# Shaping a minibinder against the endoribonuclease YbeY

Target, endoribonuclease YbeY from Eubacteriales: MSVFIEKVVDDVLDFDYEKIIHKVIKESLEVEEIRQPVEVSVVLTNNDEIQCLNKDYRGKDMPTDVLSFPIMDSGEIGDIKTIEEHLSADINGQVQELLLGDIVISIDKLKEQAHTYGHSIERELGFLVAHSMLHLFGYDHMEKEEEDAMQLKQNIIMEKVGLYR

Starting minibinder, 85 residues: GDAEIFARIVAVLERMAEDGDPRVDRALRTVEQRLSLGLSGEGIVRYIRFFLPRYIKDTPDKRELLALAKELAERNGWDVPLDVN

The two are predicted to dock like this:
Amino acid sequence: MSVFIEKVVDDVLDFDYEKIIHKVIKESLEVEEIRQPVEVSVVLTNNDEIQCLNKDYRGKDMPTDVLSFPIMDSGEIGDIKTIEEHLSADINGQVQELLLGDIVISIDKLKEQAHTYGHSIERELGFLVAHSMLHLFGYDHMEKEEEDAMQLKQNIIMEKVGLYR
Amino acid sequence: GDAEIFARIVAVLERMAEDGDPRVDRALRTVEQRLSLGLSGEGIVRYIRFFLPRYIKDTPDKRELLALAKELAERNGWDVPLDVN
Repeated sequence: MSVFIEKVVDDVLDFDYEKIIHKVIKESLEVEEIRQPVEVSVVLTNNDEIQCLNKDYRGKDMPTDVLSFPIMDSGEIGDIKTIEEHLSADINGQVQELLLGDIVISIDKLKEQAHTYGHSIERELGFLVAHSMLHLFGYDHMEKEEEDAMQLKQNIIMEKVGLYR
Repeated sequence: GDAEIFARIVAVLERMAEDGDPRVDRALRTVEQRLSLGLSGEGIVRYIRFFLPRYIKDTPDKRELLALAKELAERNGWDVPLDVN
């Protein structure tokens, strides 16, 4: 498992956010029973930057807490496990990491939501990463049943990480 | 067609990767993996158009890359924003 984390703004997170992100991604993979090695990119930014992304990507000219950019479209949901058989080994005999995609989180929204919901910034970060991982796995909450499944999986991931209220 | 345009995207990314920018290298690996797995071209086009440009240097190669991705989007009707959270 490879996790590329880049904080592209000067905003301060005064805890080990990299450790939390790594742990949540690991537990998300275990809950989904994804056995192949994966690569995930996480960008920590601010409201101004994520607002531009949200406008371009979703047509909404407002800040949001998180955006996910999966390698698979939502219409390709459920194929991650079947494609693990198609990944070639590199020249060293190592199975190639599956590039799941990119997660972008606004630190401004993270802090605001932690305050509003009355829980730690650490817990809010864990929630946003877990939610984003389910999107990278191809979950789409356009249907009520799928939305309910996502929420149940998020709760399981958060419990396993130990970042619940 | 589309396959020729995707091959040109790979070639542009390969040129851009010569500078050693880790994000360009990752972008190249992402595009190559999606193509080798037979995944939808729409995901590649959205990645190039909406995520990547904000994190790489503005160069003539970047502008060429974006123009190729826009051409694919227009040819396939992939130029509308996604309506998801």

The site combined target strands bearing acidic (E6, E39, D102) and hydrophobic (V43, F69, V104) side chains with helical segments at 49–58 and 76–87 and loops around I71 and L99. The binder's helix 2 initially paired R23, R26 and R29 with the strand acids, while helix 3 presented F50, F51, R54 and Y55.

The consequences of each substitution, structures and outcomes alike, were inferred by computation rather than measured. Below, YbeY residues are marked as the target's; all others belong to the binder.

## Step 1. L37V/S40D

According to the prediction, L37V/S40D made the binder worse at holding the target. L37 in helix 2 had grazed target I83, H86, L87 and L98, whereas valine rested against only the histidine. In the following loop, S40 had hydrogen-bonded to target D73, and aspartate placed a second negative charge there. Repulsion was a plausible cause, although neither substitution was tested alone. Both were discarded.

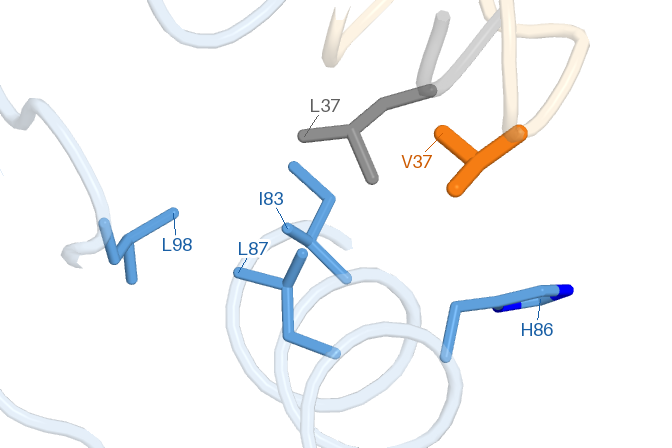
L37V beside target I83, H86, L87 and L98, with the old side chain gray, the new one orange and target residues blue. Throughout, dashed lines are the polar contacts of just the one model drawn; only those that persist from model to model count as bonds in the text.

## Step 2. R26N

By the model's reckoning, the R26N variant was a far weaker binder than the starting design. From helix 2, arginine had formed salt bridges with target E39 and D102, touched target S41 and hydrogen-bonded to the backbone of target G101. Short, neutral asparagine only skimmed the surface, and the binder shifted. Reach and positive charge probably both mattered, and R26 stayed.

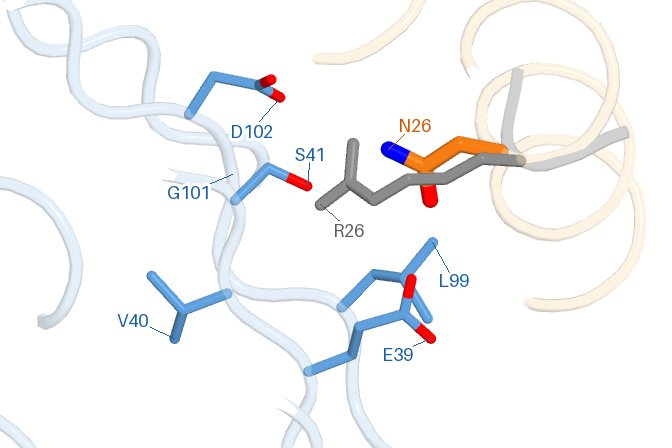
R26N with target E39, S41, G101 and D102.

## Step 3. R34V

The prediction flagged R34V as possibly neutral for affinity. R34 in helix 2 had hydrogen-bonded to the backbone of target P70 and I71. The valine variant docked differently, with V34 against target D56, so the tie did not show that those bonds were dispensable in the original arrangement. The starting design was retained.

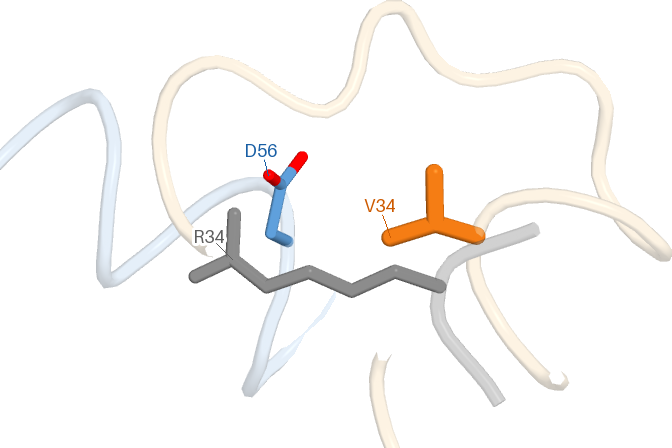
R34V near target D56, with the old binder superimposed on the new pose.

## Step 4. R46G/F50E

The R46G/F50E variant was expected to lose much of its affinity. In helix 3, glycine gave up a glancing contact with target Y57, while position 50 moved from target D56 to that tyrosine as the binder shifted. Glycine can destabilize a helix, and both substitutions made the binder more negative against an acidic site. Either effect could have contributed, and the pair was dropped.

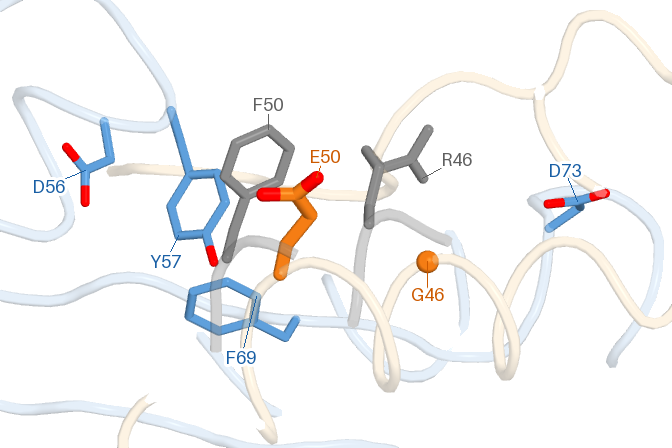
R46G/F50E with target D56, Y57, F69 and D73.

## Step 5. L39R/V80I

When modeled, L39R/V80I appeared to enhance binding. Loop residue L39 had lain against target I71 and M72. In a shifted pose, arginine formed salt bridges with target E76 and D79 and leaned on target I83. R34 also paired with target E76, and S36 gained a hydrogen bond to target H86.

Loop position 80 made no persistent contact before or after, so charge pairing at 39 was the likelier explanation, though it was not isolated. This variant became the best design so far.

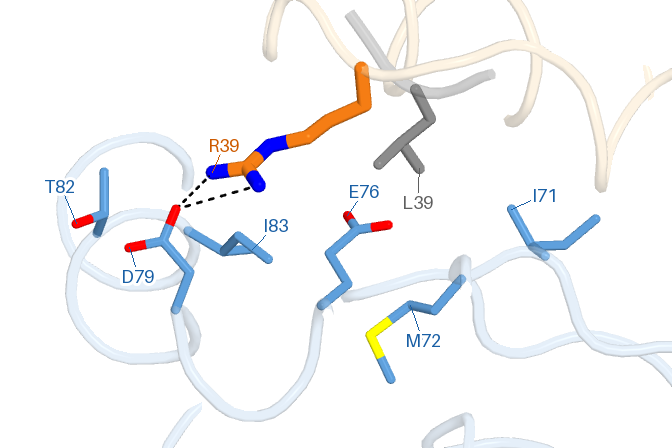
L39R among target I71, M72, E76, D79 and I83.

## Step 6. R54L/K62R

R54L/K62R left the binder far worse at holding the target, according to the prediction. R54 in helix 3 had rested on target L53, while K62 in helix 4 had no lasting contact. The variant could not be placed reliably, leaving no new contacts to explain the loss, and it was rejected.

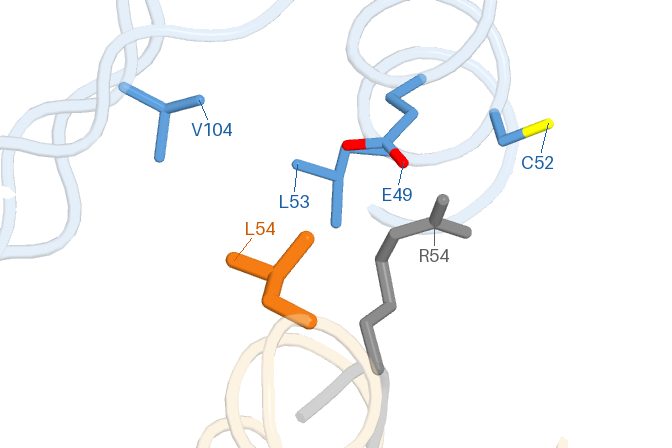
R54L with target E49, C52, L53 and V104.

## Step 7. R54N

The model judged R54N a weaker binder than the best design so far. Asparagine still touched target L53, but elsewhere S36 lost its hydrogen bonds to target H86, and R39 left target I83. Arginine's length, or its charge near the acidic target E49 and D56, may have helped seat the whole binder. R54 was kept.

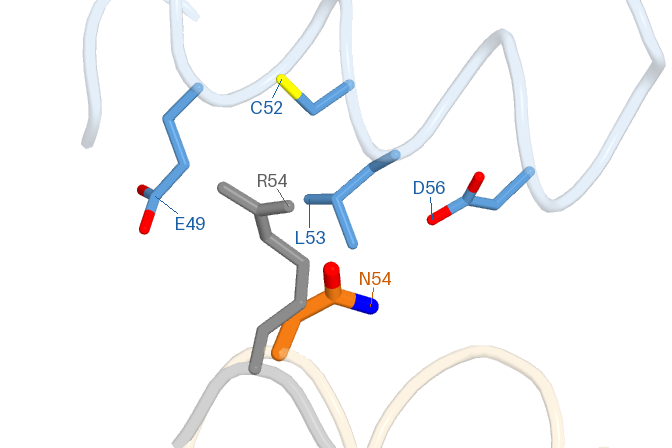
R54N beside target E49, C52, L53 and D56.

## Step 8. E14R/P53H

E14R/P53H was flagged by the model for a possible loss of affinity. Position 14 in helix 1 remained out of steady contact. In helix 3, histidine reached target C52 and L53, which proline had not engaged, but S36 and L37 lost contacts with target H86 and I83, respectively. The local gain may have cost more elsewhere, and neither substitution was adopted.

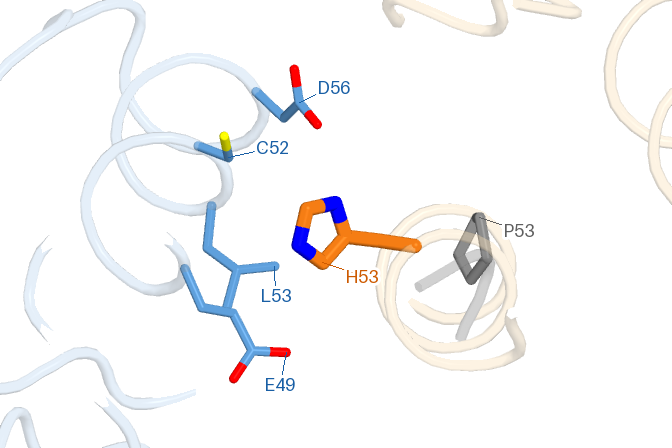
P53H beside target E49, C52, L53 and D56.

## Step 9. R54F

The R54F variant was predicted to lose affinity. Its ring touched target E49 as well as L53, yet the salt bridge from R34 to target D73 disappeared, along with the bonds from S36 to target H86. Bulk alone apparently could not replace arginine, which stayed.

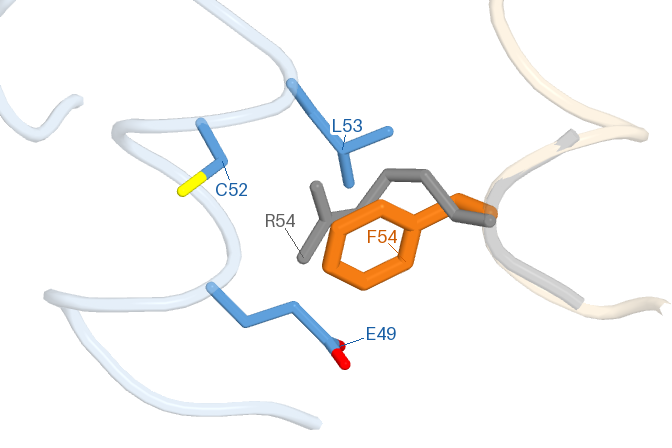
R54F with target E49, C52 and L53.

## Step 10. S40R/R54Q

Modeling suggested that S40R/R54Q impaired binding. Despite its complementary charge, arginine at loop position 40 only brushed target D73, to which serine had hydrogen-bonded. Glutamine preserved the contact with target L53, but S36 again parted from target H86. The result resembled those of R54N and R54F, so the share owed to S40R was unclear. The pair was set aside.

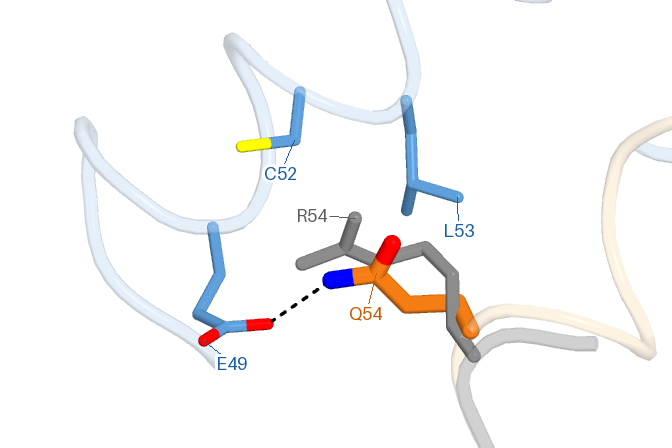
R54Q with target E49, C52 and L53.

## Step 11. F50E/F51N

In the prediction, F50E/F51N greatly loosened the binder's hold. F50 had lain against target D56, Y57 and F69, and its helix 3 neighbor F51 had covered target V43, F69, D102 and V104. No dependable arrangement emerged for the variant. Exchanging both rings for polar groups probably removed the interface's hydrophobic center, and both phenylalanines were retained.

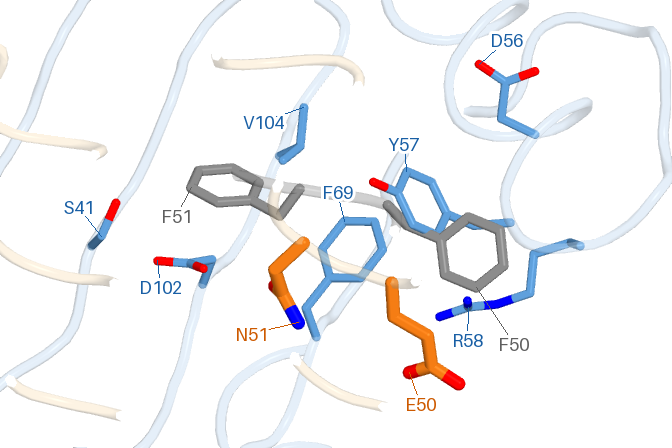
F50E/F51N among target D56, Y57, F69, D102 and V104.

## Step 12. R26H/R54N

By the model's estimate, R26H/R54N bound far more weakly than the best design so far. Histidine hydrogen-bonded to target E39 but lacked arginine's salt bridge to target D102, while N54 still touched target L53. R54N alone had cost less, suggesting a further penalty from the shorter, mostly neutral histidine. Neither was carried forward.

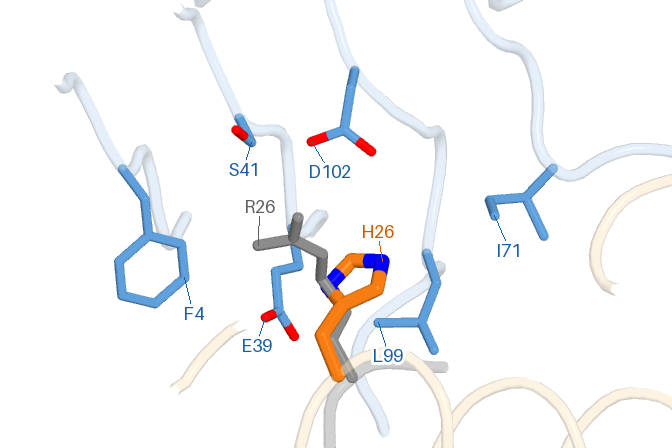
R26H near target E39, S41, L99 and D102.

## Step 13. P53H

The computed flag on P53H was a possible loss of affinity. Histidine gave this previously unengaged position contacts with target E49 and L53. However, the binder shifted, separating T30 from target I71 and breaking the salt bridges from R34 to target D73 and E76. Those losses may have outweighed the gains, and proline remained.

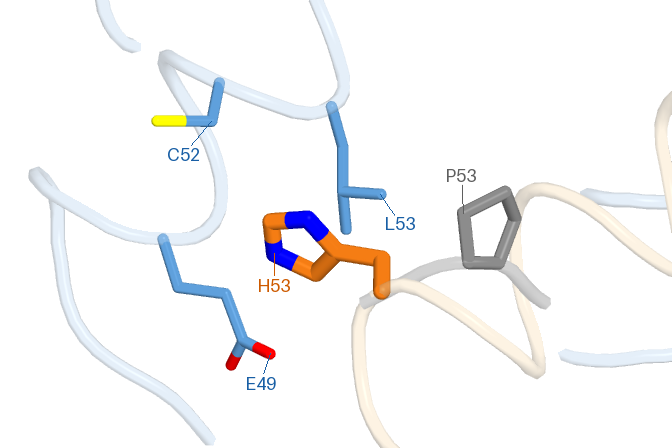
P53H with target E49, C52 and L53.

## Step 14. G43N

The G43N variant was expected to gain affinity. Glycine, early in helix 3, had scarcely reached target P70, I71 and D73. Asparagine nestled against all three and hydrogen-bonded to the backbone of target M72, while its own backbone bonded to target D73.

A small polar side chain apparently filled a gap beside exposed backbone, outweighing lost contacts such as that between F51 and target V43. G43N joined L39R/V80I in the best design so far.

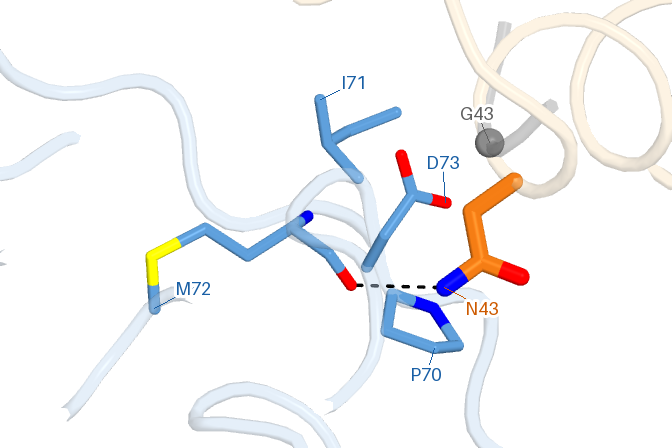
G43N against target P70, I71, M72 and D73.

## Step 15. P53H

Modeled with N43 present, P53H appeared to leave binding essentially unaffected. Histidine added a contact with target L53, and the shifted R34 again lost both salt bridges, while gaining a hydrogen bond to the backbone of target F69. N43 may have made the shift more tolerable than in step 13, although the contacts did not establish how. The substitution was not kept.

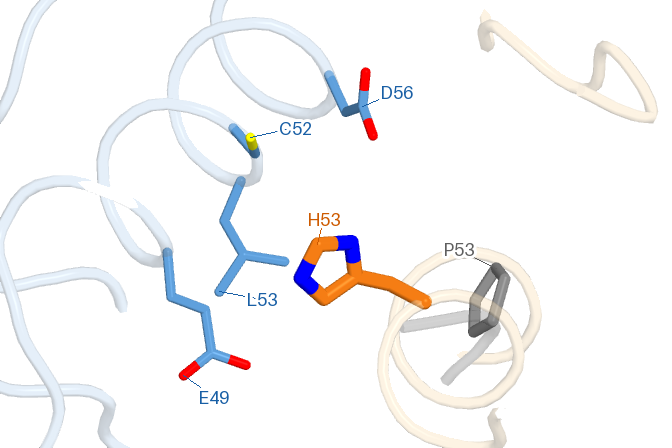
P53H near target E49, C52, L53 and D56.

## Step 16. F50E/P53H

According to the prediction, F50E/P53H made the binder far worse at holding the target. Position 50 exchanged aromatic packing against target D56 and Y57 for a place beside target F69 and D102, bringing two carboxylates together. H53 touched target C52 and L53. Since P53H alone had been neutral in this background, F50E was the probable cause, and the pair was rejected.

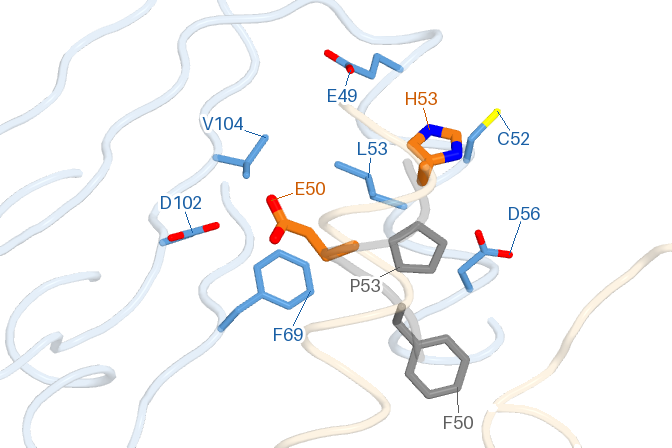
F50E/P53H among target C52, L53, D56, F69 and D102.

## The resulting design

The best design overall carried L39R/G43N/V80I. It was predicted to bind far better than the starting design, through a confidently modeled interface.

Final sequence: GDAEIFARIVAVLERMAEDGDPRVDRALRTVEQRLSLGRSGENIVRYIRFFLPRYIKDTPDKRELLALAKELAERNGWDIPLDVN

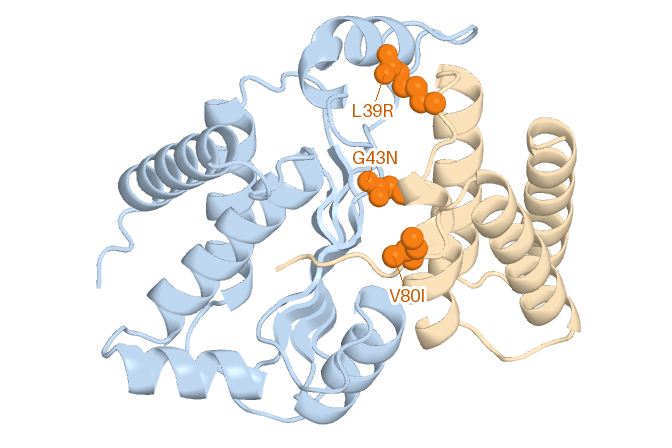
The final complex, with the target pale blue, the binder pale orange and the L39R/G43N/V80I side chains as orange spheres.

## What this target wanted from a binder

The predictions favored long, positive side chains facing the target's acids. The clearest case was R26, between target E39 and D102. R39 reached target E76 and D79, though it arrived together with V80I, and R23 and R29 supplied salt bridges that were never tested.

Along helix 3, they favored a small hydrogen-bonding asparagine at 43 and aromatic rings at 50 and 51, over target Y57, F69 and V104, although F51 was changed only alongside F50. Arginine at 54 outperformed every replacement tried, even those that preserved its contact with target L53.

The modeled results argued against shortening and neutralizing R26 or R54, and against acidic residues at 40 or 50, which appeared only in losing pairs. They also gave no reward for histidine at 53, whose added contacts always came with losses elsewhere in the interface.